Student: What is the target?

Tutor: A DUF4287 domain-containing protein from Pedobacter sp. KBW06, or possibly one domain of it. The binder is a nanobody, numbered sequentially along its chain.

Student: Here is the target sequence: MSFQAYLKTIKEKTGLGPVDFKKIADEKGFSENGQLKTNIKATEIVNWLKQDFELGHGHAMAVYALLKGIKDEKSA

And the starting nanobody: QVQLVESGGGSAQPGGSLRLSCAVSGSISSYYAAGWFRQAPGKQRELVARIFDADGSTNYADSVKGRFTISRDNGWNTVYLQSNSLKPEDSAVYYCNVIAMLPGETAYDPYWGQGTQVTVSS

Predicted starting complex, target first:
Amino acid sequence: MSFQAYLKTIKEKTGLGPVDFKKIADEKGFSENGQLKTNIKATEIVNWLKQDFELGHGHAMAVYALLKGIKDEKSA
Amino acid sequence: QVQLVESGGGSAQPGGSLRLSCAVSGSISSYYAAGWFRQAPGKQRELVARIFDADGSTNYADSVKGRFTISRDNGWNTVYLQSNSLKPEDSAVYYCNVIAMLPGETAYDPYWGQGTQVTVSS
Repeated sequence: MSFQAYLKTIKEKTGLGPVDFKKIADEKGFSENGQLKTNIKATEIVNWLKQDFELGHGHAMAVYALLKGIKDEKSA
Repeated sequence: QVQLVESGGGSAQPGGSLRLSCAVSGSISSYYAAGWFRQAPGKQRELVARIFDADGSTNYADSVKGRFTISRDNGWNTVYLQSNSLKPEDSAVYYCNVIAMLPGETAYDPYWGQGTQVTVSS
């Protein structure tokens, strides 16, 4: 599944896009200006997204990739 | 404490309309968004509609576009779902959701109602 397909499904499941997850993560203290703080572990982010937004593992990993800066809204 | 209580569910004929309301009670510092979700028997809960506080923008599931409208009052005391041109496949338990920050907190969290049944006869 392409990264854009993950983003589409996340939007369909939650009604939220990359900007929303970045803002919510900032308010949670996980990130600053949409970028994950160095002390935040991947498992914390994945568990948060599964719990609060009921995302499956692959979709939670996709949001993690956005917050980590490995992917962005334009990635293939 | 935040409580969300849905109302306005019930039975409808195909082509009919229902207006769902979600009463939001408790102290809230700020809202990020509200939404309506639904779950039919044997299916996963799915998004129906979402409305954002900052700009009032909305998004809808493809299956309800043009038929359903999410709205809210100015104080976010009530979130609405106007459900027109109802079809049997719209039958489900409908849940209200808000993403909000409570007084004394620094983070947005999701809050859910208990749901209201919508049944559209076939």

Where is the site?

Tutor: It covers helical target residues within K11 to T14 and V19 to K28, the G15 and L16 loop between them, and D52 to E54. All structures and outcomes here are computed, and none has been checked by experiment. Each design is compared with its parent, the best so far.

Student: Binder P110, in CDR3, rests against target D52. Does P110->F hurt or help?

Tutor: It hurts predicted binding, and the model cannot place the binder with confidence. Proline may hold the loop in shape, or phenylalanine may be too bulky here.

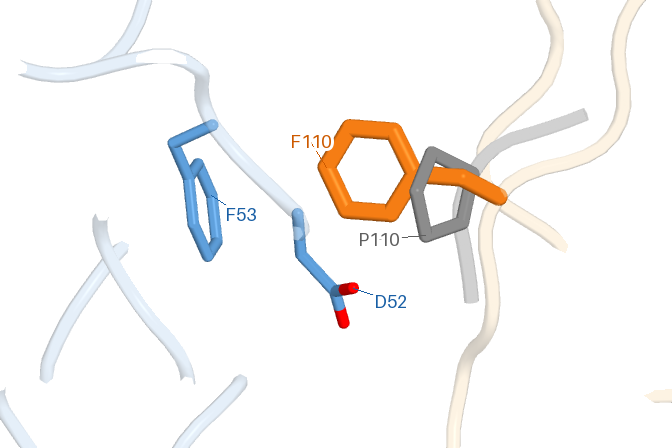
P110->F near target D52 and F53, with the old side chain gray, the new one orange and target residues blue. Only one of the repeated predictions is pictured each time, with dashes for its possible hydrogen bonds; only those that persist from model to model count as bonds in the text.

Student: In CDR2, F52 lies against target L16 and D20, while N59 touches target K11 and hydrogen-bonds to the G15 backbone. How would you rate F52->G + N59->Q?

Tutor: Harmful, most likely, and no reliable pose emerges. Glycine removes a hydrophobic side chain and glutamine extends the amide's reach, so either could be responsible.

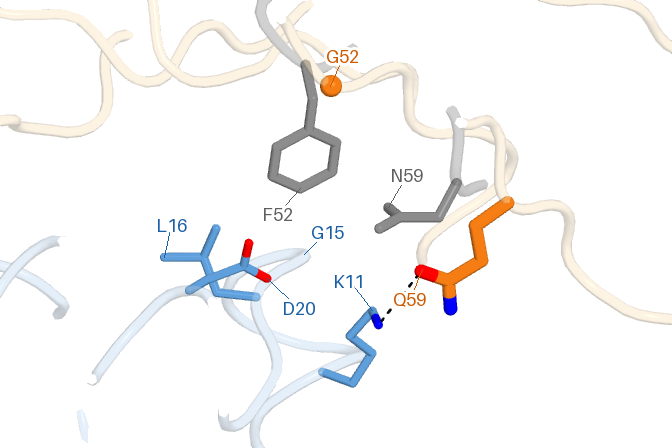
F52->G + N59->Q, with target K11, G15, L16 and D20.

Student: Y108 in CDR3 leans on target E27. What is expected of Y108->F?

Tutor: Binding is likely comparable to the parent's, so tyrosine stays. Phenylalanine keeps the contact with E27, suggesting that the hydroxyl adds little.

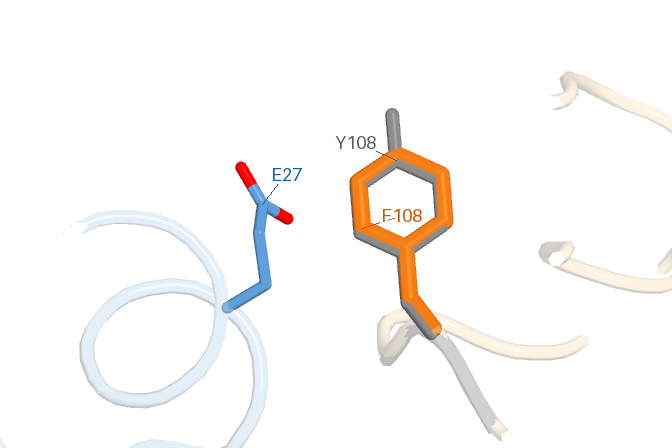
Y108->F beside target E27.

Student: Its neighbor A107 touches target K28. Does A107->S lose affinity?

Tutor: No, it gains a great deal of predicted affinity and becomes the parent. Serine still touches K28, so the contacts don't explain the jump. A small polar group may suit the lysine's surroundings.

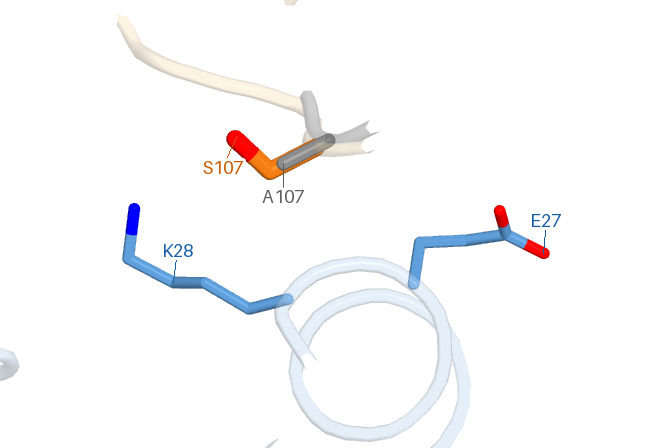
A107->S, with target E27 and K28.

Student: R50 in CDR2 hydrogen-bonds to the target's T14 backbone and lies along G15 and L16. Is R50->V worth pursuing?

Tutor: No, it is predicted to bind far worse, and its placement is uncertain. Valine is short and has no side-chain donor, so it presumably cannot replace that bond.

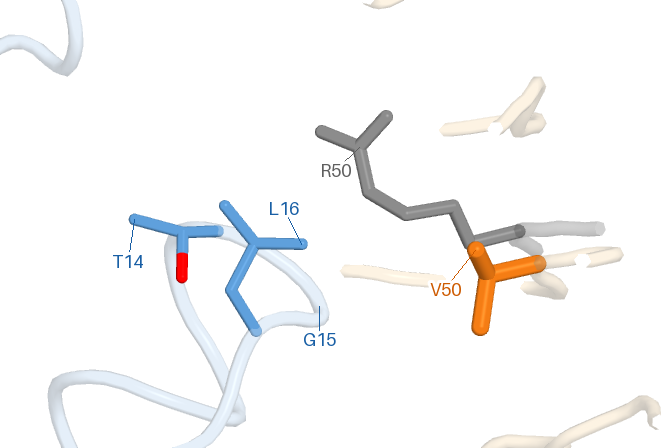
R50->V, with target T14, G15 and L16.

Student: The parent's S107 sits against target K28. Does S107->Y help or hurt?

Tutor: It hurts badly in the prediction. Tyrosine reaches target E27 as well as K28, but extra contact need not mean better fit. The position seems to prefer something small.

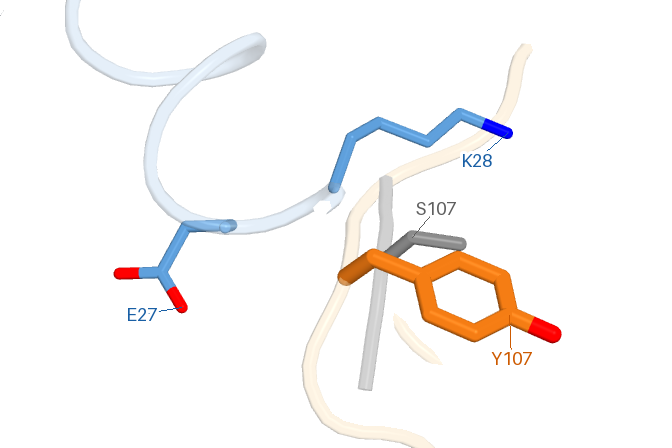
S107->Y, with target E27 and K28.

Student: Back to Y108, which contacts target E27. How does Y108->A rate?

Tutor: Very harmful, most likely, with no dependable pose. Since phenylalanine is tolerated and alanine is not, the ring appears to supply the useful contact.

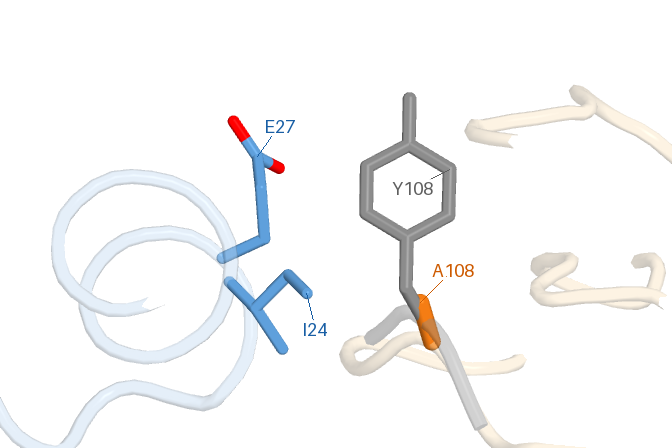
Y108->A laid onto the parent's pose, with target I24 and E27.

Student: F52 touches target L16 and D20. D109 in CDR3 forms a salt bridge with target K28, though it is also near the like-charged target D52. What is the forecast for F52->R + D109->Q?

Tutor: Binding is likely impaired relative to the parent. Arginine forms a salt bridge with D20 and a hydrogen bond to the target's G15 backbone, while binder N59 loses its own bond there. Glutamine only grazes K28. The losses may outweigh the gains, but the two mutations can't be judged separately.

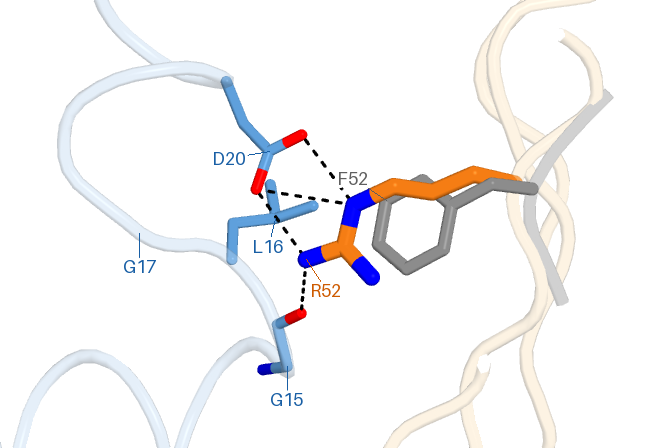
F52->R, with target G15, L16, G17 and D20.

Student: R50 has its bond to the target's T14 backbone and its contacts with G15 and L16. Does R50->L cost affinity?

Tutor: Yes, a large loss is predicted. Leucine keeps the G15 and L16 contacts but cannot make the hydrogen bond. Covering this loop with a hydrophobic group is apparently not enough.

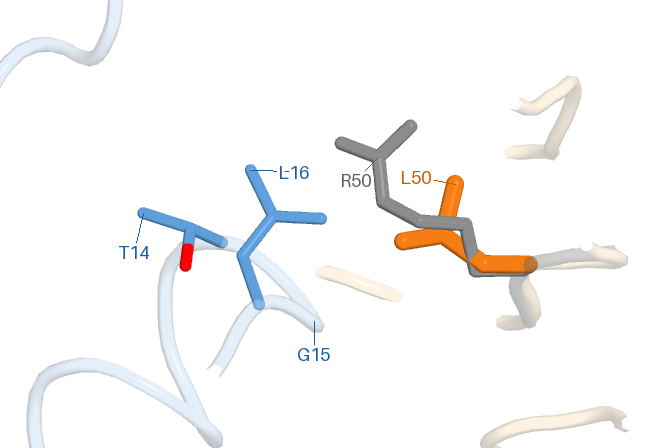
R50->L, with target T14, G15 and L16.

Student: In CDR3, I99 meets target L16, and P110 meets target D52. Is I99->Y + P110->I worth taking further?

Tutor: No, modelled binding is far worse, and the binder finds no convincing position. Tyrosine could crowd the interface, or losing proline could loosen the loop.

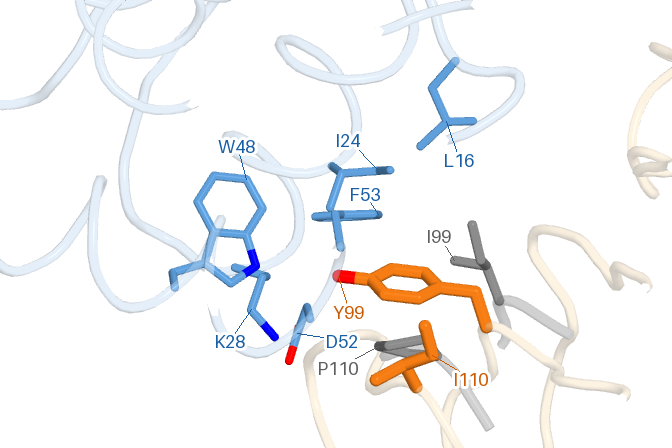
I99->Y + P110->I, with target L16, I24, K28, W48, D52 and F53.

Student: Y32 in CDR1 hydrogen-bonds to target D20 and nestles against D20, K23 and I24. I99 touches target L16. Does Y32->R + I99->L hurt or help?

Tutor: It hurts predicted binding severely and leaves the pose unresolved. Swapping a ring for a positive charge near K23 is the more drastic change, though this pair cannot assign blame.

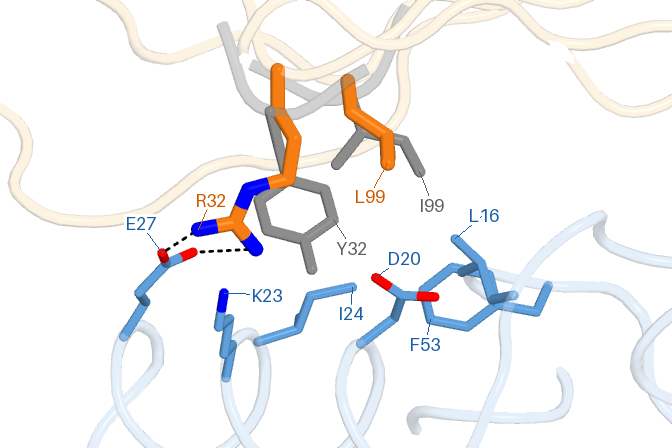
Y32->R + I99->L, with target L16, D20, K23, I24, E27 and F53.

Student: How would you rate Y32->D alone, at that same contact with target D20, K23 and I24?

Tutor: Strongly harmful, most likely, and the model settles on no trustworthy pose. Aspartate removes the ring and would bring a negative charge near D20, both plausible costs.

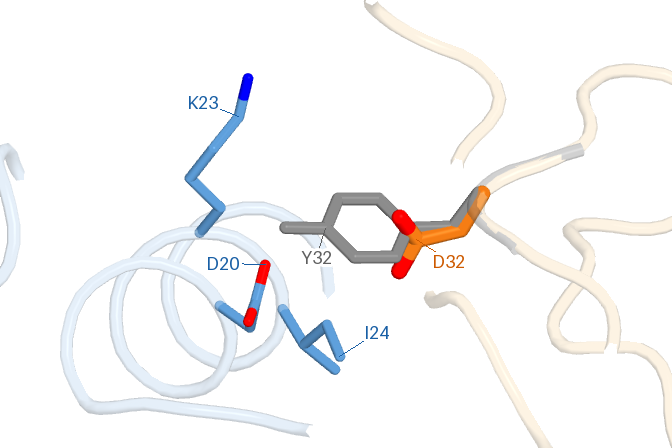
Y32->D laid onto the parent's pose, with target D20, K23 and I24.

Student: F52 rests on target L16 and D20. What should we expect from F52->L?

Tutor: Binding is likely improved, and this becomes the parent. Leucine only brushes those two residues. Binder L47 shifts from target G15 to K13, R50 loses touch with L16, and N59 loses its bond to the G15 backbone. These contacts don't account for the gain, although a smaller side chain may let the binder settle differently.

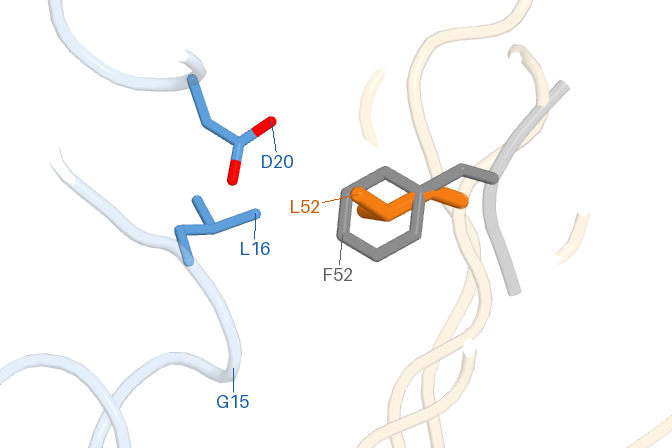
F52->L, with target G15, L16 and D20.

Student: R50 now touches target G15 and still bonds to the T14 backbone. Does R50->Q lose affinity?

Tutor: Yes, predicted affinity falls sharply, with no well-defined pose. Glutamine can donate hydrogen bonds, yet it fares badly, as valine and leucine do. Arginine's reach or charge probably matters too.

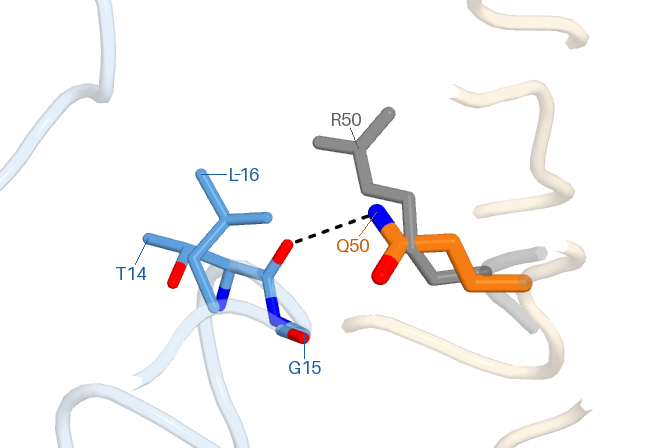
R50->Q, with target T14, G15 and L16.

Student: Y32 bonds to target D20 and contacts K23 and I24, while S107 contacts target K28. Is Y32->W + S107->E worth pursuing?

Tutor: No, it is expected to bind far worse, and the complex is poorly determined. Tryptophan is bulkier and lacks tyrosine's hydroxyl. Glutamate might pair with K28, but it is larger than serine and could repel target E27. Either may be at fault.

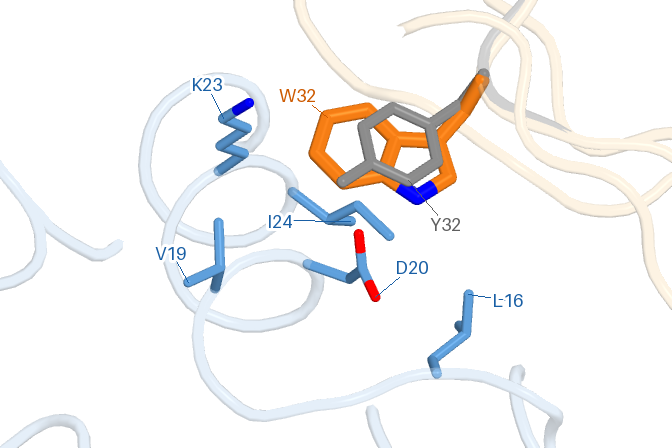
Y32->W laid onto the parent's pose, with target L16, V19, D20, K23 and I24.

Student: D109 pairs with target K28 close to target D52, which P110 touches. Does D109->R + P110->H help or hurt?

Tutor: It hurts greatly, by prediction. Histidine contacts target D52 and F53, but arginine finds no stable partner. Removing the like charge near D52 seemingly cannot offset giving up the salt bridge and the proline together.

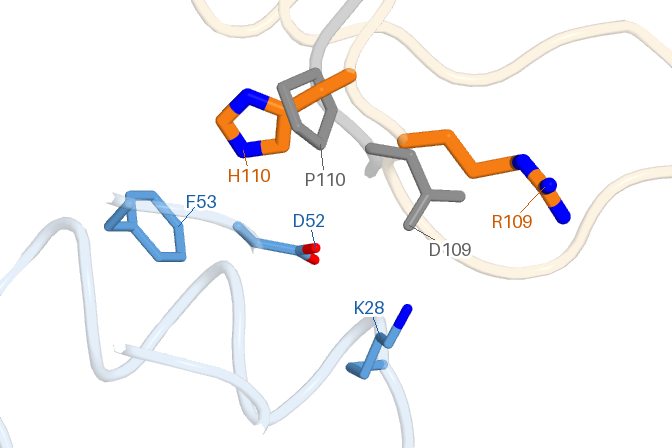
D109->R + P110->H, with target K28, D52 and F53.

Student: In this parent, N59 touches target K11 and G15, and I99 just grazes target L16 and F53. How does N59->Y + I99->L rate?

Tutor: Beneficial, most likely, and both mutations are kept. Tyrosine spans K11, E12 and G15, leucine sits against F53, and binder R50 regains contact with L16. A broader ring and a better-seated hydrophobic group could each contribute, but neither is tested alone.

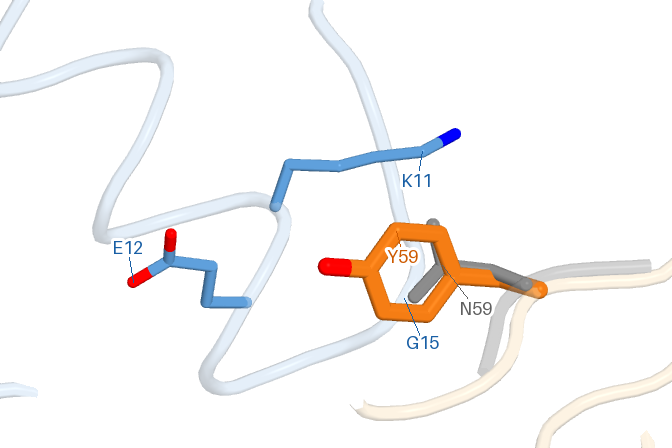
N59->Y, with target K11, E12 and G15.

Student: Which design is best overall?

Tutor: The one carrying F52->L + N59->Y + I99->L + A107->S. It is predicted to bind far better than the starting nanobody, and its interface is modelled with confidence.

Its sequence is: QVQLVESGGGSAQPGGSLRLSCAVSGSISSYYAAGWFRQAPGKQRELVARILDADGSTYYADSVKGRFTISRDNGWNTVYLQSNSLKPEDSAVYYCNVLAMLPGETSYDPYWGQGTQVTVSS

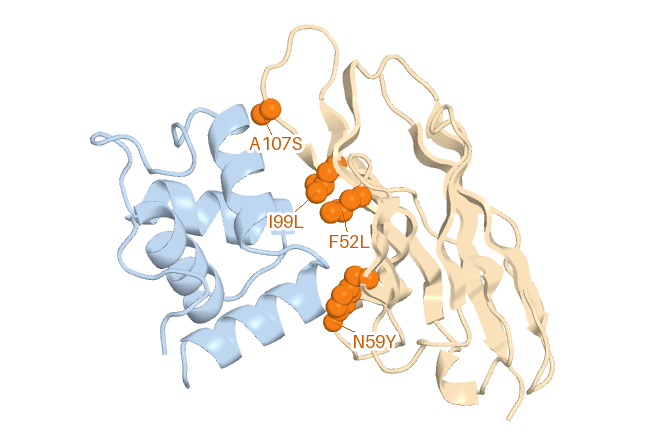
The final complex, with the target pale blue, the binder pale orange and side chains that differ from the start as orange spheres.

Student: So what does this target want from a binder?

Tutor: The predictions favor arginine at binder position 50, reaching the target's T14 backbone, and tyrosine at 32, bonding to target D20 beside K23 and I24. They favor an aromatic ring at 108 against target E27, and a small residue at 107 against K28, with serine best of those tried. Leucine is preferred to phenylalanine at 52. Tyrosine at 59, over target K11, E12 and G15, and leucine at 99, against target F53, are supported as a pair.

Binder P110 looks worth keeping. So does D109 with its salt bridge to target K28, though it is only ever changed alongside another residue. Framework R45 pairs with target E54 in both the starting and final designs, but is untested.

The predictions argue against shortening and neutralizing R50, putting aspartate at 32, stripping the ring from 108, or placing a large ring at 107 or 110. They also caution against choosing a mutation simply because it adds contacts.